Q: The target is a COX assembly mitochondrial protein from Aculeata: MRIMTKTEMTVPWKGGPHDLGDPDDKSLRKVEKDVLIPQIMRDRAKTEKCVQEVEEFTECCKKTYILMPFQCKAQNTALVDCLTKWYNDSTFQEECKEQYLNERSQYRRTGIPQRSKFSRMQSNT

The starting design is a 77-residue minibinder: DEEEIKRIMRRIMEEALDRWMEEEEEEEEEEEEDEEEEEPRRQRILIMLFYFDIMEDFFDQGNFAAAVAAFLLFLAA

Modelled complex:
Amino acid sequence: MRIMTKTEMTVPWKGGPHDLGDPDDKSLRKVEKDVLIPQIMRDRAKTEKCVQEVEEFTECCKKTYILMPFQCKAQNTALVDCLTKWYNDSTFQEECKEQYLNERSQYRRTGIPQRSKFSRMQSNT
Amino acid sequence: DEEEIKRIMRRIMEEALDRWMEEEEEEEEEEEEDEEEEEPRRQRILIMLFYFDIMEDFFDQGNFAAAVAAFLLFLAA
């Protein structure tokens, strides 16, 4: 009787305890690589890596609503440069990938979404 | 009309996101290039989406003028 897998006994297709996917799976689907992990990268760049640049950009935008955009060109360039730096950083990419995998694993294990807008895409078909 | 313009810009952002997802898939199928060439295109899309995130924050705060400024700076980038 132990010949059946967890998926065949408890959850179909190695679907984990809540039929959401295998919590121990480390593979990534195309939507996860192309949409969800990049969202994490943007969130972390905004709140951890490029905080100053975002603040200066947003404050400039608030002041120049009538003026031509070139008054914020320096802030715009600084923001793009910072984003380019961190989006090319392979260590940062791996950190965001690991964060996503941990969040997906917790969701598949507990059934409790870590981010509400990600939950549909994090479940295995 | 300020509210109508807000709706138009939000719709443009949503359509751009949908096209971005389609273009990402098409670029992977059409191009035979190595990983280095695809990475710069993906990076440009990530930066574009970062701007859309900032614009959405301004819309949520009700600061339409700042959202327009961010949109124009995105176009200039």

Where do they meet?

A: The binder's second and third helices cover a mostly helical, hydrophobic surface including target Phe57, Leu83 and Tyr87. Its first helix lies near target Lys30 and Asp34. All structures and binding effects here are predicted, not measured.

Q: What about changing tyrosine 51 to phenylalanine and alanine 65 to leucine?

A: In helix 2, Tyr51 touches target Phe57 and Val80 and hydrogen-bonds to Asn76; in helix 3, Ala65 touches target Tyr65. This mutant ranks lower. Both replacements keep their neighbors, but the hydrogen bond disappears, a possible cause, though neither edit is isolated.

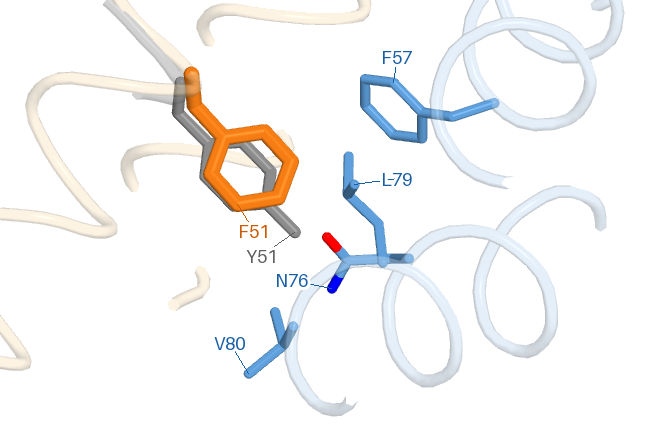
Tyrosine 51 (gray) to phenylalanine (orange), with target Phe57, Asn76, Leu79 and Val80 (blue). Each close-up shows one of several predicted models, with close polar atoms joined by dashes; only those that persist from model to model count as bonds in the text.

Q: And tyrosine 51 to histidine, among those same neighbors?

A: That is expected to reduce affinity. His51 bonds to target Asn76 but loses Phe57 and Val80, suggesting that the larger ring's packing matters.

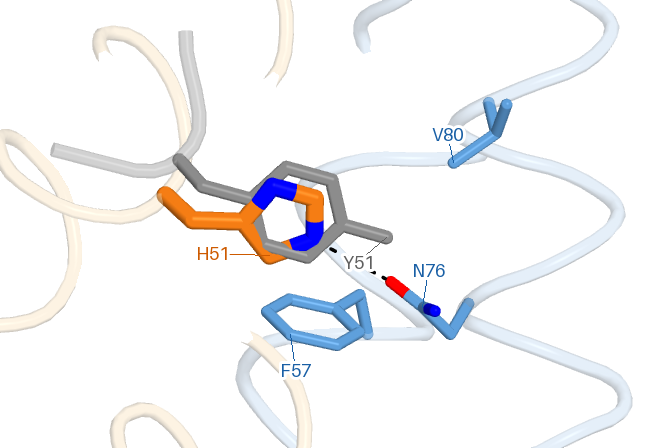
Tyrosine 51 to histidine, with target Phe57, Asn76 and Val80.

Q: Isoleucine 47 to valine?

A: Ile47, in helix 2, rests against target Leu83 and Tyr87. The predicted loss is large. The mutant cannot be placed reliably, so no contacts explain it.

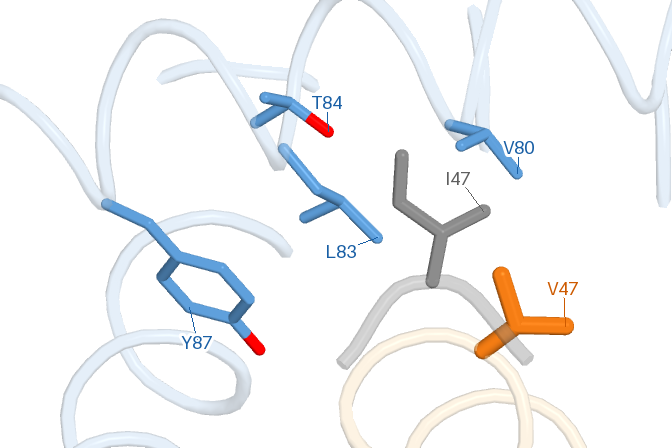
Isoleucine 47 to valine, with target Leu83 and Tyr87.

Q: Glutamine 43 to glutamate?

A: Gln43, a turn earlier, touches target Tyr87 and hydrogen-bonds to Asn88. The ranking hardly moves. Glu43 bonds to target Thr84 and Asn88 but leaves Tyr87, perhaps an even trade.

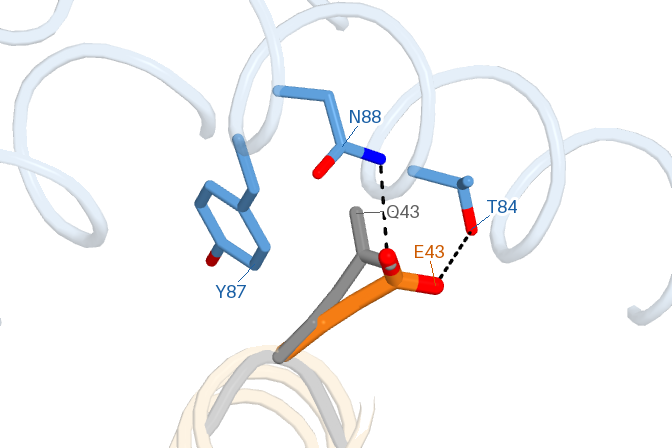
Glutamine 43 to glutamate, with target Thr84, Tyr87 and Asn88.

Q: How does leucine 73 to valine fare?

A: Leu73, in helix 3, nestles among target Phe57, Pro69, Cys72 and Asn76. The calculation disfavors the edit. Valine picks up target Met68 but loses Pro69 and Cys72, probably for lack of reach.

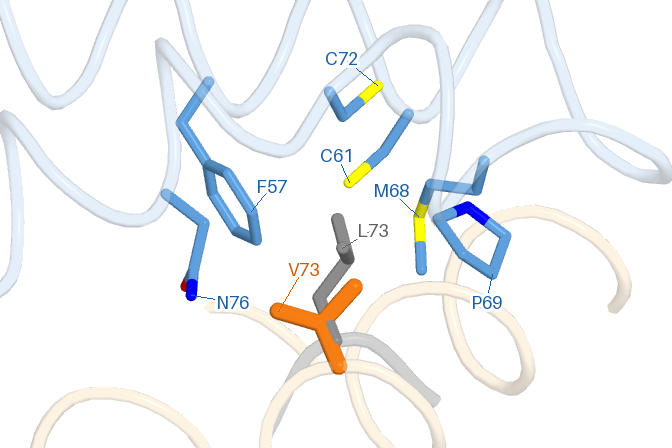
Leucine 73 to valine, with target Phe57, Met68, Pro69 and Cys72.

Q: Leucine 46 to phenylalanine, with alanine 65 to asparagine?

A: Leu46, in helix 2, meets target Pro38 and Tyr87; Ala65 meets target Tyr65. The pair ranks higher, replacing the starting design as the running best. Phe46 adds target Met41 and Arg42, while Asn65 has no lasting partner. The broader ring may fill the surface better, but the credit cannot be divided.

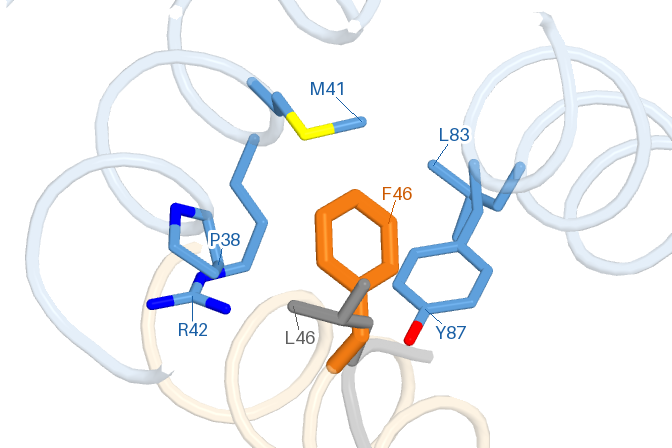
Leucine 46 to phenylalanine, with target Pro38, Met41, Arg42 and Tyr87.

Q: Glutamate 27 to leucine, plus phenylalanine 58 to alanine?

A: Glu27, in helix 1, forms a salt bridge with target Lys30; Phe58, in helix 2, covers target Thr58, Cys61 and Lys62. This ranks worse than the running best. Leu27 only grazes the lysine and Ala58 loses the patch, so either edit could be responsible.

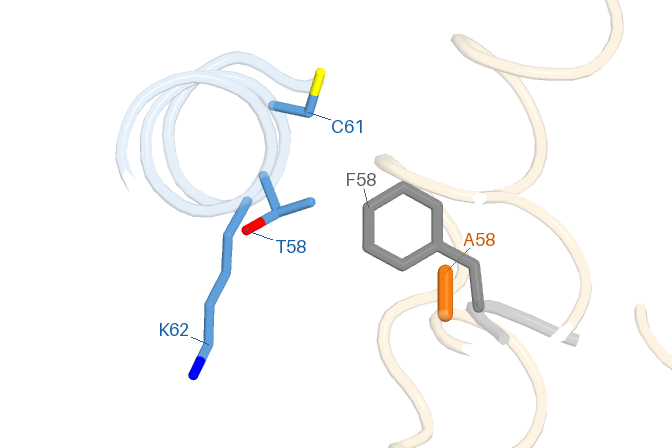
Phenylalanine 58 to alanine, with target Thr58, Cys61 and Lys62.

Q: Glutamate 27 to methionine, with asparagine 63 to histidine?

A: Glu27 has that salt bridge, and Asn63, in a binder loop, brushes target Lys62. The ranking is essentially unchanged. Met27 gives up the bridge, while His63 takes over contact with target Lys62 from binder Phe58. The effects may be small or may cancel.

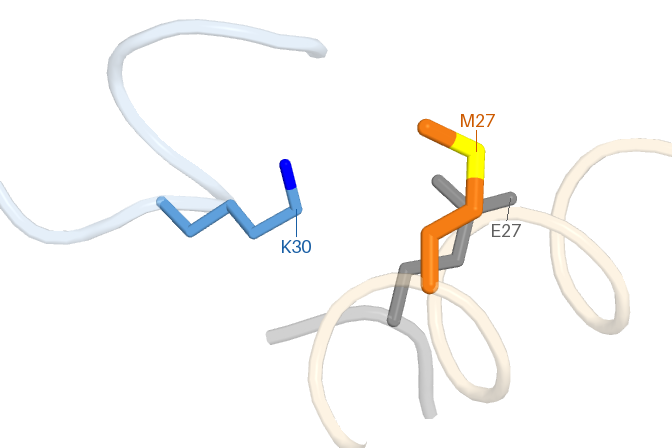
Glutamate 27 to methionine, with target Lys30.

Q: Phenylalanine 58 to glutamate, with asparagine 65 to tyrosine?

A: Phe58 covers target Thr58, Cys61 and Lys62, and Asn65 is unengaged. The mutant ranks far lower. Glu58 retains only target Thr58, and the new tyrosine meets the target's own Tyr65. Replacing a packed ring with a charge is plausibly costly, though the tyrosine may contribute.

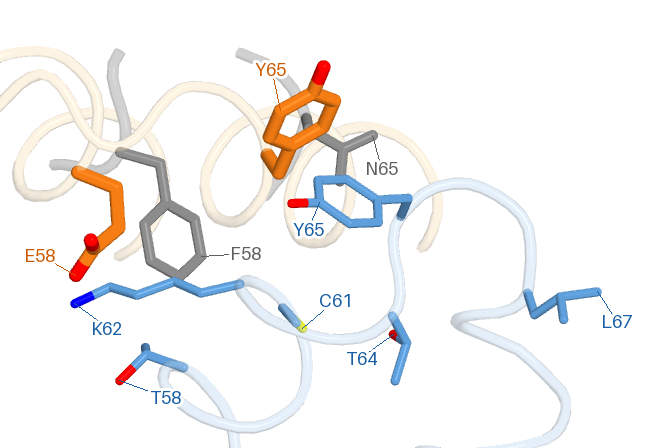
Phenylalanine 58 to glutamate and asparagine 65 to tyrosine, with target Thr58, Cys61, Lys62 and Tyr65.

Q: What does alanine 69 to asparagine do?

A: Ala69, in helix 3, touches target Cys61. The edit is expected to enhance affinity and joins the running best. Asn69 keeps that contact and hydrogen-bonds to the backbone of target Cys61 and Thr64. Its amide probably satisfies backbone groups exposed where a helix gives way to a loop.

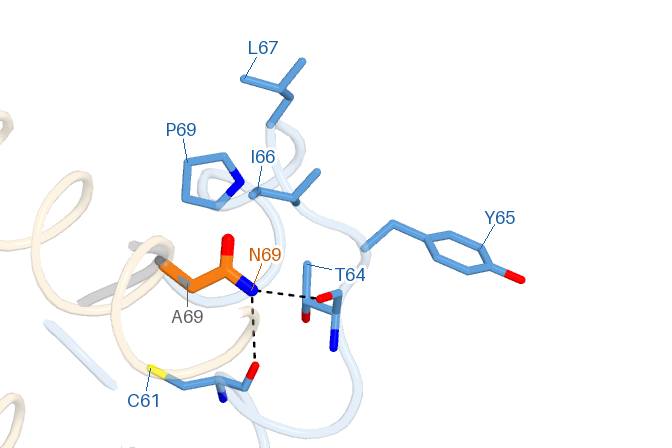
Alanine 69 to asparagine, with target Cys61 and Thr64.

Q: Aspartate 57 to glutamate?

A: Asp57, in helix 2, makes a salt bridge with target Lys46. The prediction is about level. Glu57 preserves the bridge, so either length seems to serve.

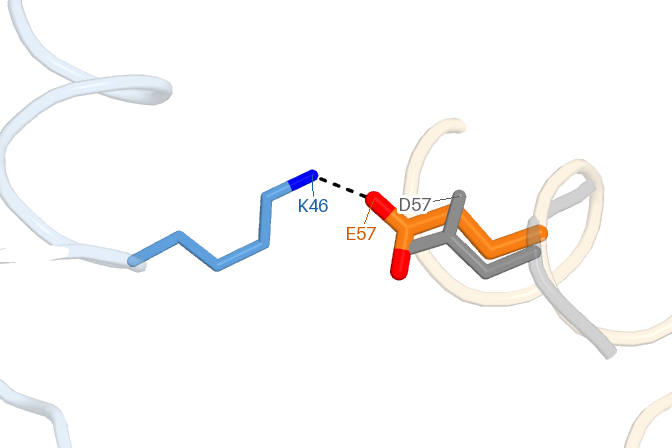
Aspartate 57 to glutamate, with target Lys46.

Q: Glutamate 31 to leucine?

A: Glu31 sits in a binder loop without a consistent target partner. The mutant ranks about the same. Leucine finds none either, which likely explains the indifference.

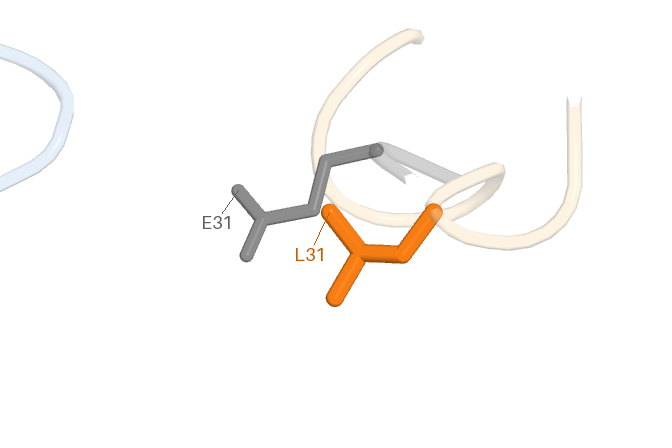
Glutamate 31 to leucine, with the old binder overlaid on the new pose and no target residue close enough to draw.

Q: Asparagine 65 to glutamine, with leucine 73 to phenylalanine?

A: In the running best, Asn65 now hydrogen-bonds to the backbone of target Cys61, Thr64 and Ile66. Leu73 occupies its pocket, its backbone bonded to target Asn76. The result is a predicted loss. Gln65 bonds only to target Thr64; Phe73 keeps the pocket contacts without the backbone bond. Either larger side chain might disturb the fit.

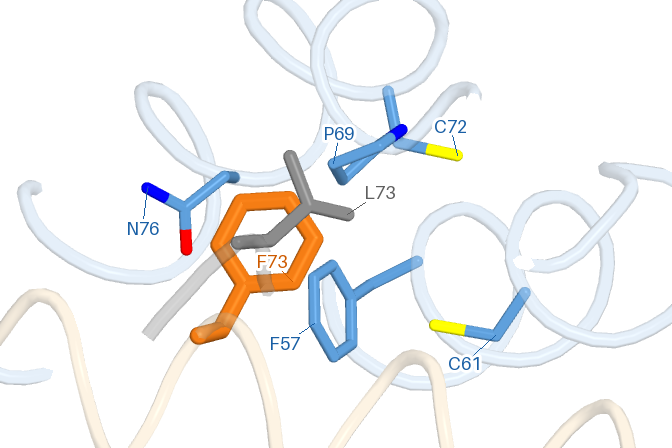
Leucine 73 to phenylalanine, with target Phe57, Pro69, Cys72 and Asn76.

Q: Alanine 77 to glutamine?

A: Ala77, at the binder's C-terminus, skims target Asn76 and Val80. The calculation favors this edit, and it is carried forward. Gln77 lies against target Val80, while binder Phe50 and Tyr51 gain target Ala45 and Leu79, respectively. Its extra reach may help seat the interface.

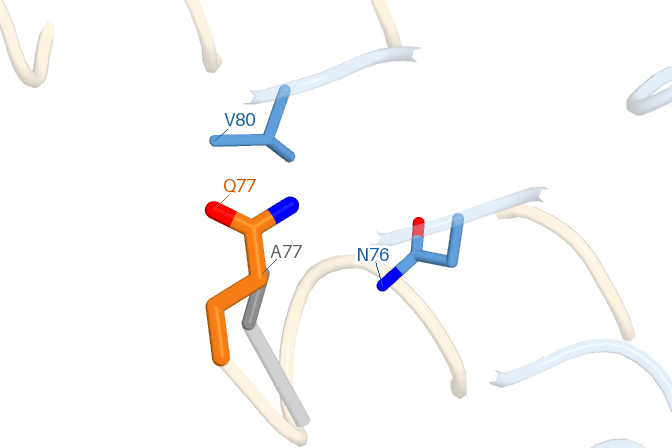
Alanine 77 to glutamine, with target Asn76 and Val80.

Q: Leucine 49 to phenylalanine?

A: Leu49, in helix 2, leans on target Arg42. There is no clear predicted change. Phe49 meets the same arginine, apparently gaining little from its bulk.

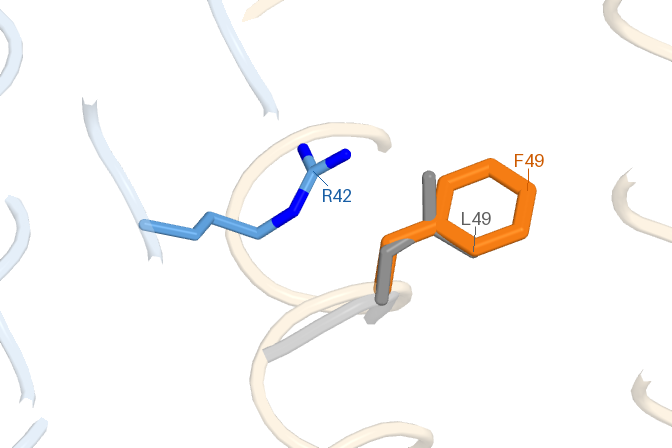
Leucine 49 to phenylalanine, with target Arg42.

Q: Leucine 49 to lysine, with leucine 73 to alanine?

A: The first leucine touches target Arg42, the second target Phe57, Pro69, Cys72 and Asn76. Together the edits rank worse. Lys49 puts a positive charge beside the arginine, and Ala73 retains only target Phe57. Repulsion and lost packing could both contribute.

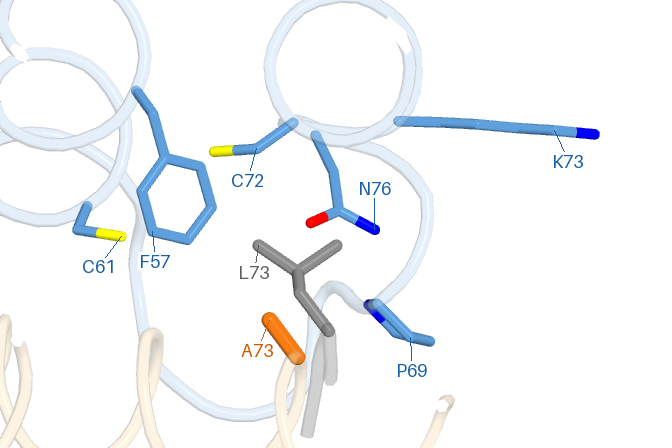
Leucine 73 to alanine, with target Phe57, Pro69, Cys72 and Asn76.

Q: Which design ranks best overall?

A: The one combining leucine 46 to phenylalanine, alanine 65 to asparagine, alanine 69 to asparagine and alanine 77 to glutamine. It ranks far better than the start, with a confidently predicted interface: DEEEIKRIMRRIMEEALDRWMEEEEEEEEEEEEDEEEEEPRRQRIFIMLFYFDIMEDFFDQGNFNAAVNAFLLFLAQ

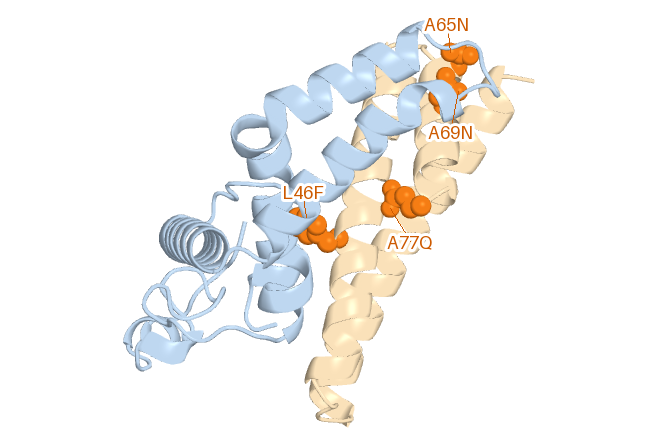
The final complex, with the target pale blue, the binder pale orange and the changed side chains as orange spheres.

Q: What does this target want from a binder?

A: The predictions favor a hydrophobic core with polar edges. Binder Phe46, Phe50, Tyr51 and Phe58 supply aromatic packing, although Phe50 is never varied and positions 46 and 58 change only alongside other edits. At 51, tyrosine offers both packing and a hydrogen bond, and leucine is preferred at 73. At the edges, the favored binder has asparagines at 65 and 69 for the target's backbone, glutamine at 77 against target Val80, and an acid at 57 facing target Lys46.

The calculation disfavors shortening binder Ile47 or Leu73, or putting histidine at 51. Paired edits that remove the ring at 58, enlarge 65 and 73, or set lysine beside target Arg42 also rank lower.